The target is a site-specific integrase from Cyclobacteriaceae, possibly just one domain of it.

Target sequence: MTQNELDGLFNLDLSKDKRLDQVRDVFCFSCVTGFRYSDLEQLRREHIKEREIRLTIKKTKEALIVPLNVYSKLILEKYKERAYPLPVISNQKFNKYIKELCEKAEINEPLEIIRFRGAEKISKIYPKYKVISAHTGRKTFATLSLEKGIPAETVMKITGHADYKSFQRYVKVTEERKRNEMQKAWGAP

Starting nanobody, numbered sequentially along the chain: QVQLQESGGGLVQAGGSLRLSCAASGRLSNLFLMGWFRQAPGKEREFVTAIYRRDGKTNYADSVKGRFTISRDNAKNTAYLQMNSLKPEDTAVYYCAGRYHVLDEDPTDMEYWGQGTQVTVSS

The two are predicted to dock like this:
């Protein structure tokens, strides 16, 4: 997701739809922390510190340290009276409602999806909201963090990526966005 | 983009009151932050007040605390500035300003500006 799309979701008035209001907050939280669904579900108040979230990965016993920011602070404050920090629902419902949310936010730019059926090239166009899911939050965090100039190795530590090669796709996407912005500002060669 | 349109400026006697309005329109008009700046002749533009969309938190310049009140109507994408106990020193062009992006906690960091409305306070 782009910065404009993230801020559009964050600014969207959902006061009359508690279900989507909560889904928006949890999804935006994933976009600004890089947490996977399993991390969001595990999050407890003991993990939240003054300037960061510290979550121990069960499998490796390593601490995942995620800085707080304006987005995450405002979301956590909204839910401060709940037993758990975030109103997380089932993964299946979360993925379904994310698509509803993004449709309501008019995140609908056409995306061409190309598939091969043997040697045959099959192209279909989908509105963007149909291809957004819980995993999109982590992708958004990585790409926006790189666009803001955070070094790739720092972003990888925050997200828990061990292998730069698996992370490299976010670096390539970010460089393409920068090139397009330069062309808009200075003109194409 | 976002267009900001101020209204409600004018001439008022010292001790009087005025209410300014600012309507945001266009794409991205659901602004995270809305506020007011002012510029007196021969002076730099200065921060007056701002209000956040999500929690309604406000910030005020010291020179206007207790006299000015900012509010917003998110459904109308409109901010209001109630100015009470006006002084000749409040004479300025008042600019509505807004920010769409969340970015940081700085209430003075604005992306969009109105054309301004004159407020004149006579002694």
């Amino acid at each position: 997701m782009t910065q404009n799309e993230l801020d559009g979701l964050f600014n969207l008035d959902l006061s009359k739809d508690k279900r989507l209001d909560q889904v928006r907050d949890v999804f935006c939280f994933s976009c600004v922390t890089g947490f996977r669904y399993s991390d969001l579900e595990q999050l407890r108040r003991e993990h939240i510190k003054e300037r960061e979230i510290r979550l121990t990965i069960k499998k490796t016993k390593e601490a995942l340290i995620v800085p707080l920011n304006v987005y995450s602070k405002l979301i956590l404050e909204k839910y401060k009276e709940r037993a758990y920090p975030l109103p997380v629902i089932s993964n299946q419902k979360f993925n379904k409602y994310i698509k509803e949310l993004c449709e309501k936010a008019e995140i609908n730019e056409p995306l061409e999806i190309i598939r091969f059926r043997g040697a045959e090239k099959i192209s279909k166009i989908y509105p963007k909201y149909k291809v957004i899911s819980a995993h999109t939050g982590r992708k958004t965090f990585a790409t926006l963090s790189l666009e803001k100039g955070i070094p790739a190795e720092t972003v990888m530590k925050i997200t828990g990526h061990a292998d730069y090669k698996s992370f490299q796709r976010y670096v390539k996407v970010t460089e393409e966005r920068k090139r397009n912005e330069m062309q808009k500002a200075w003109g194409a060669p | 983009q976002v267009q900001l349109q101020e209204s409600g400026g004018g001439l008022v006697q010292a001790g009087g009151s005025l209410r300014l309005s600012c309507a945001a329109s266009g794409r991205l008009s659901n602004l995270f932050l809305m506020g007011w700046f002012r510029q007196a002749p021969g002076k730099e533009r200065e921060f007056v007040t701002a209000i956040y969309r999500r929690d309604g938190k406000t910030n005020y310049a010291d020179s206007v605390k207790g006299r000015f009140t900012i509010s917003r109507d998110n459904a109308k994408n409109t901010a209001y500035l109630q100015m009470n106990s006006l002084k000749p020193e409040d004479t300025a062009v008042y600019y509505c300003a807004g920010r769409y992006h969340v970015l940081d906690e700085d209430p003075t960091d604005m992306e969009y500006w109105g054309q301004g409305t004159q407020v004149t306070v006579s002694s």

Every structure and every effect on binding described here was computed, not measured in an experiment.

## Trial 1: H101K

The binder's H101, in CDR3, hydrogen-bonded to target N4 and rested against target D7. With H101K applied, predicted binding stayed about the same, and the starting design remained the parent sequence. The lysine only grazed D7, while binder L103 gained contact with target Y71 and binder Y100 stopped packing against N4. The histidine's hydrogen bond seemed dispensable.

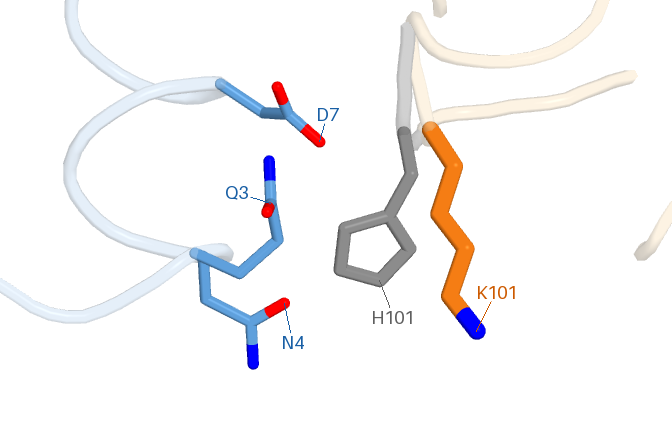
H101K beside target Q3, N4 and D7, with the old side chain in gray, the new one in orange and target residues in blue. These views use one predicted model apiece and draw its polar contacts as dashes; the discussion ignores those that don't recur across predictions.

## Trial 2: F32I

In CDR1, the binder's F32 lay against F10 and L74, both hydrophobic residues on target helices. Following F32I, the nanobody was predicted to bind far less tightly, and no reliable pose emerged. Isoleucine is also hydrophobic, but it is shorter and branches near the backbone, so it may have been a poor substitute for a flat ring.

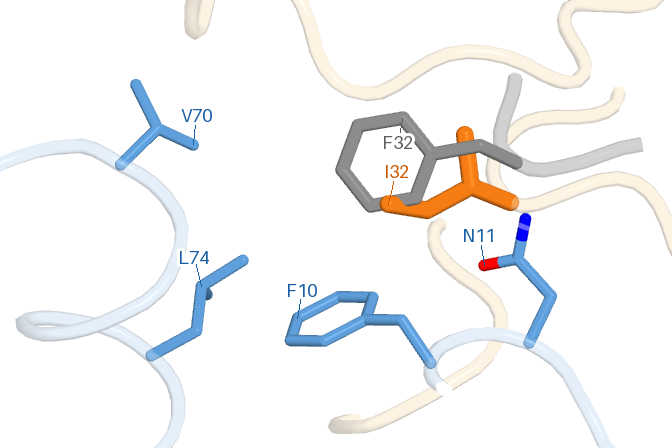
F32I with target F10, N11, V70 and L74.

## Trial 3: D109V

The binder's D109, further along CDR3, had no consistent contact with the target. Incorporating D109V boosted predicted affinity, and the variant became the parent sequence. Valine made no consistent contact either, so the interface did not explain the gain. Removing the charge may have influenced the loop's shape.

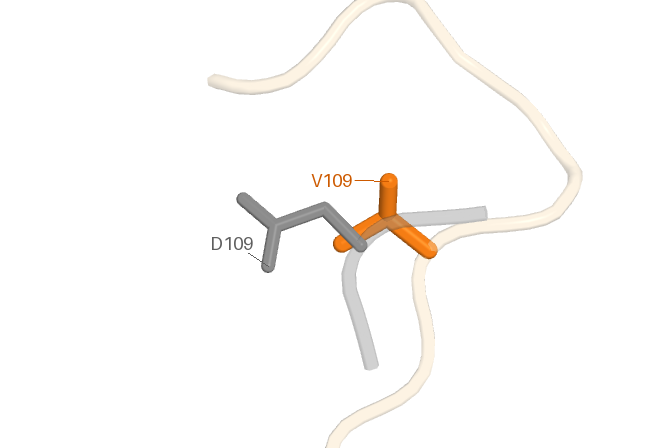
D109V, with no target residue close enough to be drawn.

## Trial 4: L31N+R54F+H101R

Binder L31 brushed target N11, and binder H101 hydrogen-bonded to target N4. In CDR2, R54 leaned on target F10 and formed a salt bridge with target D25, close to the target's positively charged R24 and K78.

When L31N+R54F+H101R was introduced, the modelled complex was much weaker, with no dependable pose. Phenylalanine cannot form the salt bridge, which made R54F a suspect, but any of the three mutations could have contributed.

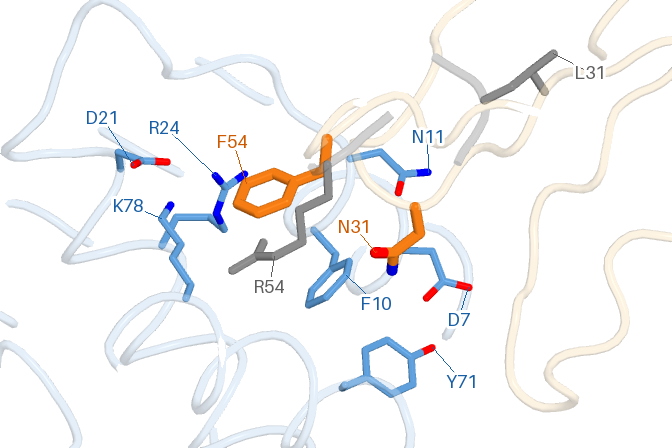
R54F and L31N, laid onto the parent's pose, with target residues including F10, N11, R24 and K78.

## Trial 5: L31G+F32L+R53S

Binder L31 skimmed target N11, and F32 sat on target F10 and L74. The binder's R53, in CDR2, packed against N11 and hydrogen-bonded to its backbone. With L31G+F32L+R53S made, computed binding was essentially untouched, and the parent sequence stayed.

Glycine still skimmed N11, leucine traded L74 for N11, and serine kept the backbone hydrogen bond. Binder R54 gained contact with target R24 and N11, including a backbone-to-backbone hydrogen bond to the latter, while binder Y100 and H101 lost some of their hold on target N4 and G8. These shifts may have roughly cancelled out.

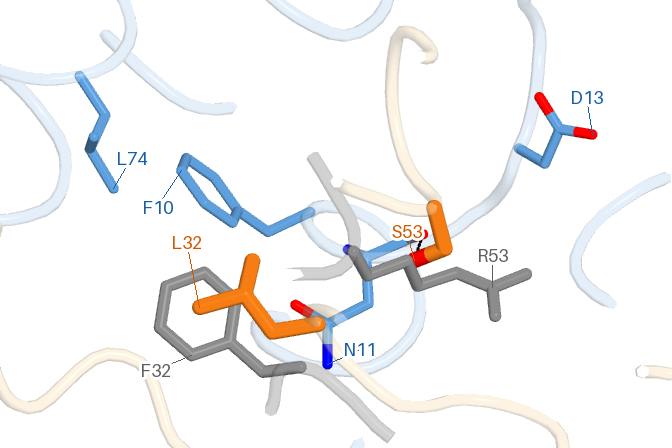
F32L and R53S with target F10, N11, D13 and L74.

## Trial 6: Y100R

The binder's Y100, in CDR3, packed against target N4 and D7 and hydrogen-bonded to the backbone of N4 and G8. Its own backbone bonded to target N11. The model suggested that Y100R enhanced recognition of the target, and it joined D109V in the parent sequence.

Arginine kept the bonds to N4 and N11 but gave up the rest. Elsewhere, binder R27 gained a salt bridge with target E106, binder R54 settled onto target L74, and binder N30 swapped its hydrogen bond to N11 for packing. Binder H101 let go of N4. A flexible, positive side chain may have suited the surroundings of acidic D7, although no salt bridge appeared there, and the gain could have come from the wider resettling.

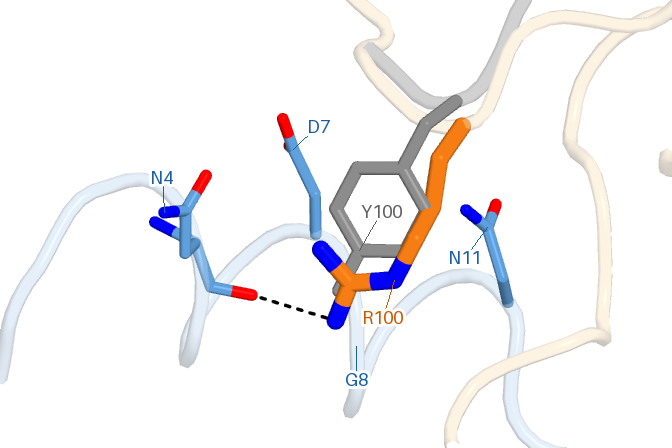
Y100R with target N4, D7, G8 and N11.

## Trial 7: R100W

The binder's new R100 hydrogen-bonded to the backbone of target N4 and, through its own backbone, to target N11. Once R100W was applied, contact with the target was predicted to weaken.

Tryptophan kept the N11 bond and packed against target N4, D7 and G8, and binder H101 and E105 regained contacts. However, binder R27 lost its salt bridge, R53 came off N11, and D55 came off target L74. As with tyrosine, a ring here may have bought local packing at the expense of the overall fit.

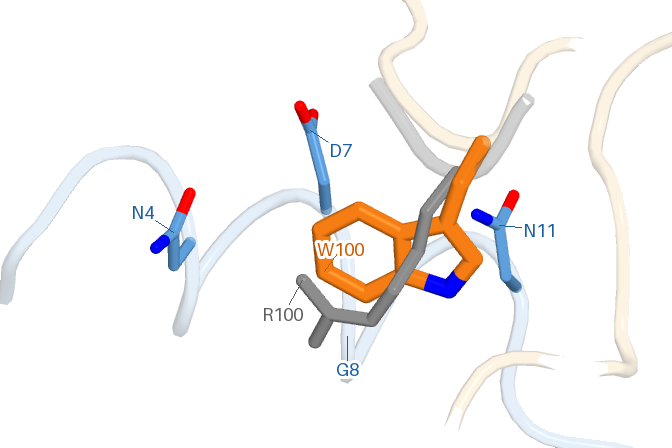
R100W with target N4, D7, G8 and N11.

## Trial 8: F32L

Binder F32 still rested on target F10 and L74. Following F32L alone, the nanobody was expected to bind far less tightly.

Leucine touched only target N11. Binder R54 and D55 also left L74 and the R27 salt bridge broke, which new contacts from binder N30 and N74 apparently could not offset. The ring probably helped seat the neighboring loop as well. Leucine had been tolerated in trial 5, but there it kept contact with F10, alongside two other mutations and with tyrosine at position 100, so its effect seemed to depend on context.

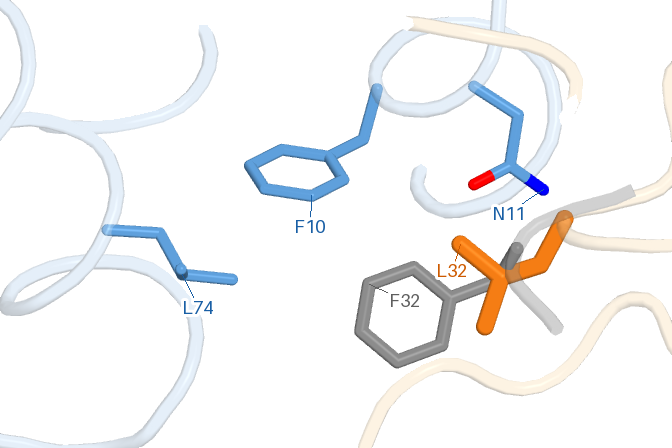
F32L with target F10, N11 and L74.

## Trial 9: R54L

Binder R54 packed against target F10 and L74 and paired with target D25, despite the like charges of R24 and K78 nearby. Incorporating R54L sharply reduced predicted affinity. Leucine retained only the F10 contact. Arginine's long hydrocarbon stem and charged tip had probably done separate jobs, and keeping them seemed to matter more than relieving any repulsion.

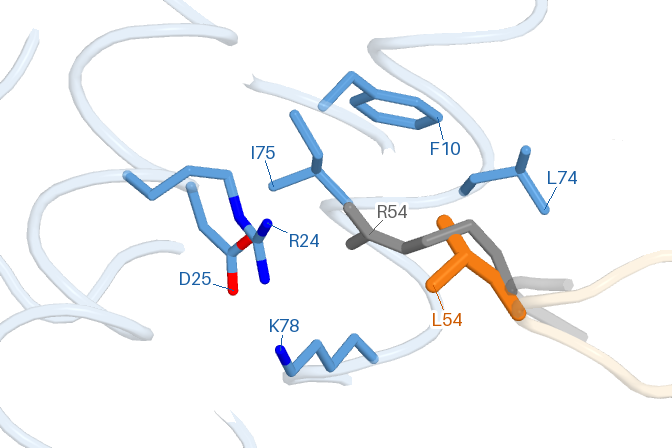
R54L with target F10, R24, D25, L74 and K78.

## Trial 10: L31G+F32Y+R54Y

Binder L31 lightly touched target N11, while F32 and R54 shared the target's F10 and L74, with R54 also reaching D25. When L31G+F32Y+R54Y was introduced, the computed complex was far weaker and its pose uncertain. An added hydroxyl at position 32 may have sat badly on a hydrophobic surface, and position 54 lost its charge, but these effects could not be separated.

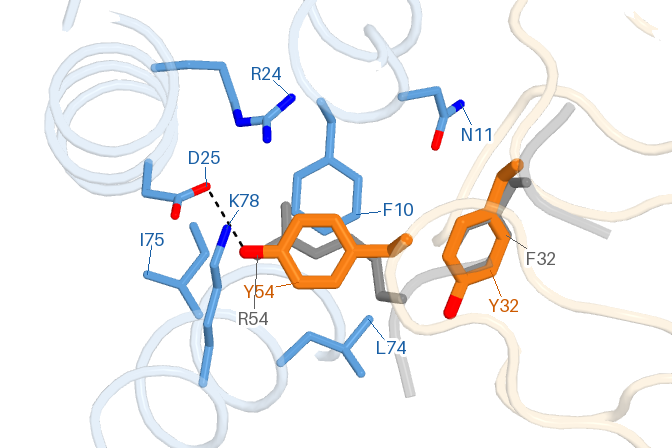
R54Y and F32Y with target residues including F10, N11, D25 and L74.

## Trial 11: R27N+N30L+F32V

All three positions lay in the binder's CDR1. R27 formed a salt bridge and a hydrogen bond with E106 in a target loop, N30 packed against target N11, and F32 covered target F10 and L74. With R27N+N30L+F32V made, predicted binding was severely compromised, and no convincing pose was found. Shrinking F32 might have been enough, though the lost charge at 27 or the lost polar group at 30 could also have mattered.

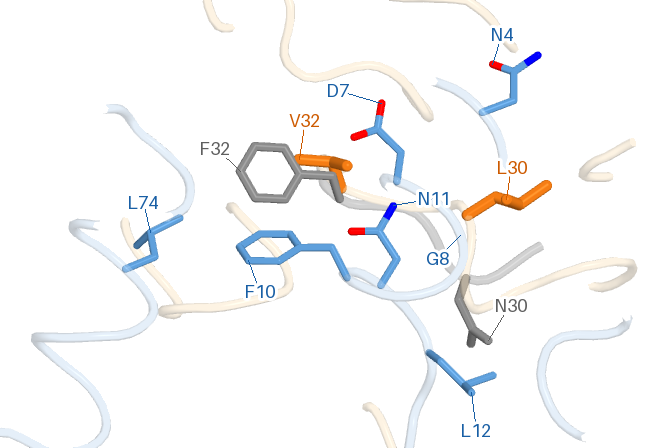
N30L and F32V, laid onto the parent's pose, with target residues including F10, N11 and L74.

## Trial 12: F32I

This mutation returned in a parent sequence that now carried Y100R, with binder F32 still on target F10 and L74. The model suggested that F32I greatly hindered recognition, again without a trustworthy pose. The same result in two backgrounds supported the idea that this position needed the right shape as well as hydrophobicity.

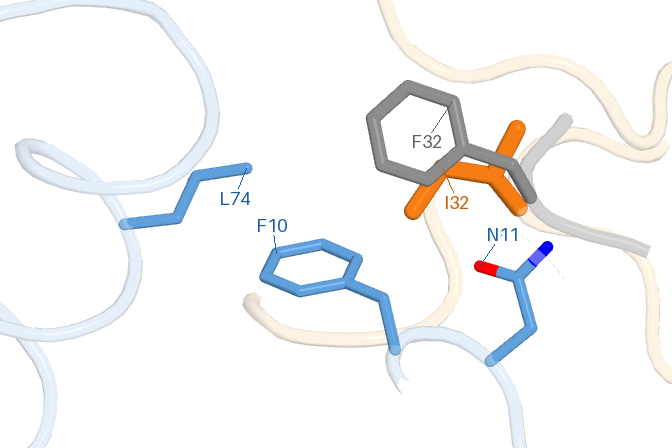
F32I with target F10, N11 and L74.

## Trial 13: R54Y

Binder R54 spanned the target's hydrophobic F10 and L74 and its acidic D25. When R54Y was applied alone, predicted binding weakened, though less than with leucine. Tyrosine packed against target F10, L74, I75 and K78 and hydrogen-bonded to D25. Even with this broader packing, a neutral hydrogen bond apparently could not replace the salt bridge.

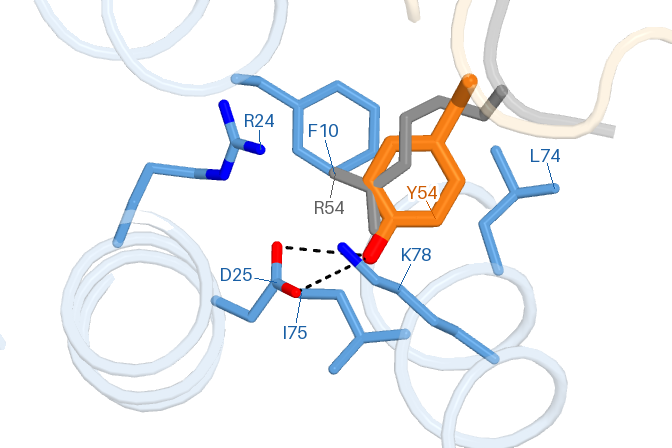
R54Y with target F10, D25, L74, I75 and K78.

## Trial 14: L31F+H101K+D104E

Binder L31 grazed target N11, H101 by now only grazed target D7, and D104 in CDR3 had no stable contact. Following L31F+H101K+D104E, the nanobody was predicted to bind more tightly, and all three mutations entered the parent sequence.

The new side chains stayed as peripheral as the old ones, so direct contacts offered no explanation. H101K alone had made little difference in the starting design, and no single mutation could be credited here.

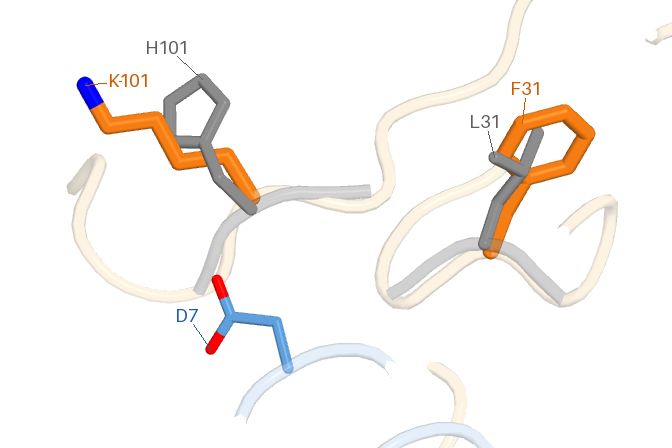
H101K and L31F with target D7.

## Trial 15: R54A

In the updated parent sequence, binder R54 kept its packing on target F10 and L74 and its salt bridge to D25. Incorporating R54A lowered predicted affinity. Alanine touched L74 but reached neither F10 nor D25. The penalty was milder than leucine's, albeit in a different parent, so side-chain size alone did not explain the results. Every replacement had lacked the charge that paired with D25.

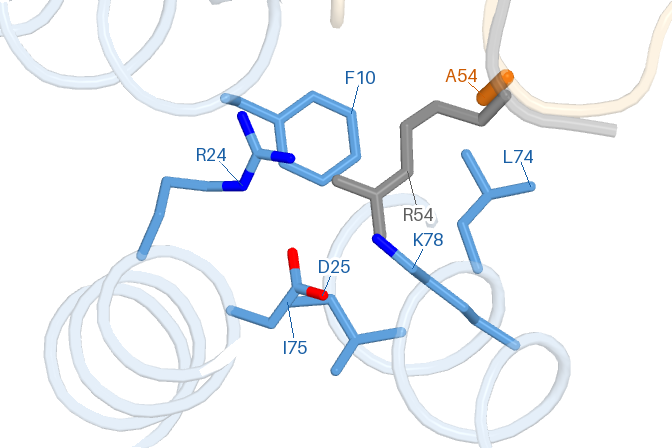
R54A with target F10, R24, D25, L74 and K78.

## Trial 16: V102A

The binder's V102, in CDR3, nestled among target D7, F10, V70 and Y71, with its backbone hydrogen-bonded to D7. When V102A was introduced, the modelled complex was much weaker.

Alanine kept F10 and Y71 but lost V70 and D7, and binder R54 and D55 slipped off target L74. Binder N30 and R100 regained hydrogen bonds, evidently to little effect. Valine's methyl groups probably filled a hydrophobic hollow and helped position the rest of the interface.

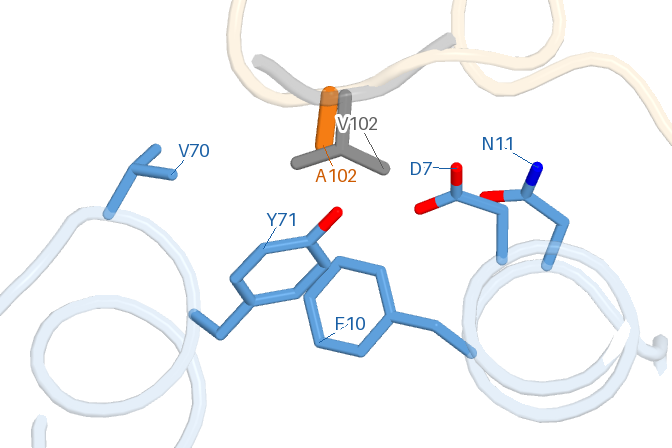
V102A with target D7, F10, V70 and Y71.

## Trial 17: L103S

Next along CDR3, binder L103 lay against the ring of target Y71. With L103S made, computed binding suffered. The small, polar serine only brushed target V70 and Y71. Binder V102 also lost V70 and its hydrogen bond to D7, and binder R54 left target L74. Leucine therefore seemed both to cover Y71 and to brace its neighbor.

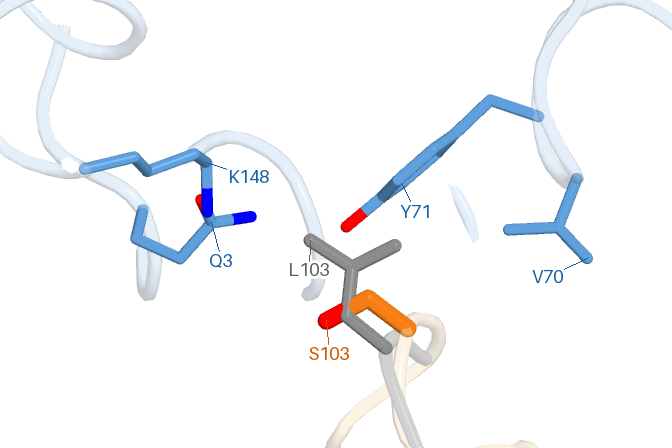
L103S with target Q3, V70, Y71 and K148.

## Trial 18: N30R+R54I+R100K

Binder N30 packed against target N11, and the backbone of binder R100 bonded to the same residue. R54 still engaged target F10, L74 and D25. The model suggested that N30R+R54I+R100K hindered recognition.

R30 kept N11 and added a salt bridge to target D13, K100 kept the backbone bond, and binder L28 gained contact with target A105 and E106. I54, however, touched only F10. Losing D25 and L74 was the likeliest cost, given the earlier mutations at 54, although this trial did not isolate it.

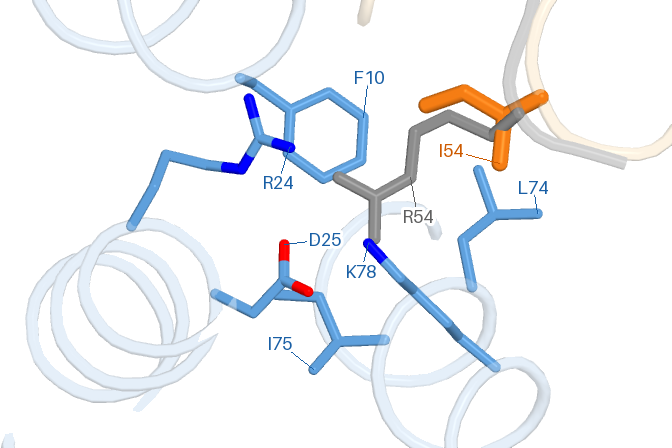
R54I with target F10, R24, D25, L74 and K78.

## The final design and what the target wants

The best design came from trial 14 and carried L31F+Y100R+H101K+D104E+D109V. It had a confidently modelled interface and was predicted to bind far better than the starting nanobody.

Final sequence: QVQLQESGGGLVQAGGSLRLSCAASGRLSNFFLMGWFRQAPGKEREFVTAIYRRDGKTNYADSVKGRFTISRDNAKNTAYLQMNSLKPEDTAVYYCAGRRKVLEEDPTVMEYWGQGTQVTVSS

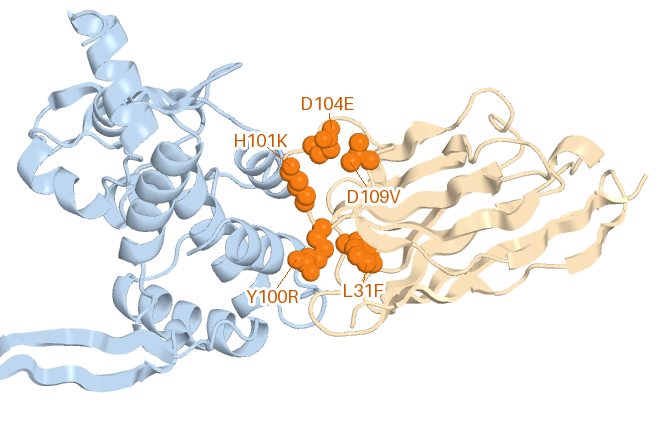
The final complex, with the target in pale blue, the binder in pale orange and the side chains that differ from the start as orange spheres.

The predictions favored a binder that covered the target's hydrophobic F10, V70, Y71 and L74 with well-fitting side chains: phenylalanine at 32, valine at 102 and leucine at 103. At 54 they favored arginine, which could lie along that surface and still pair with target D25.

Around this core, binder N30, R53 and the backbone at 100 held target N11, while binder R27 paired with target E106. Arginine was preferred to an aromatic ring at 100. Binder positions 31, 101, 104 and 109 made little or no contact and offered room for improvement, for reasons the contacts did not reveal.

The changes to avoid, on these predictions, were swapping F32 for an aliphatic residue, neutralizing R54, and shrinking V102 or L103. Extra contacts elsewhere did not reliably make up for disturbing that core.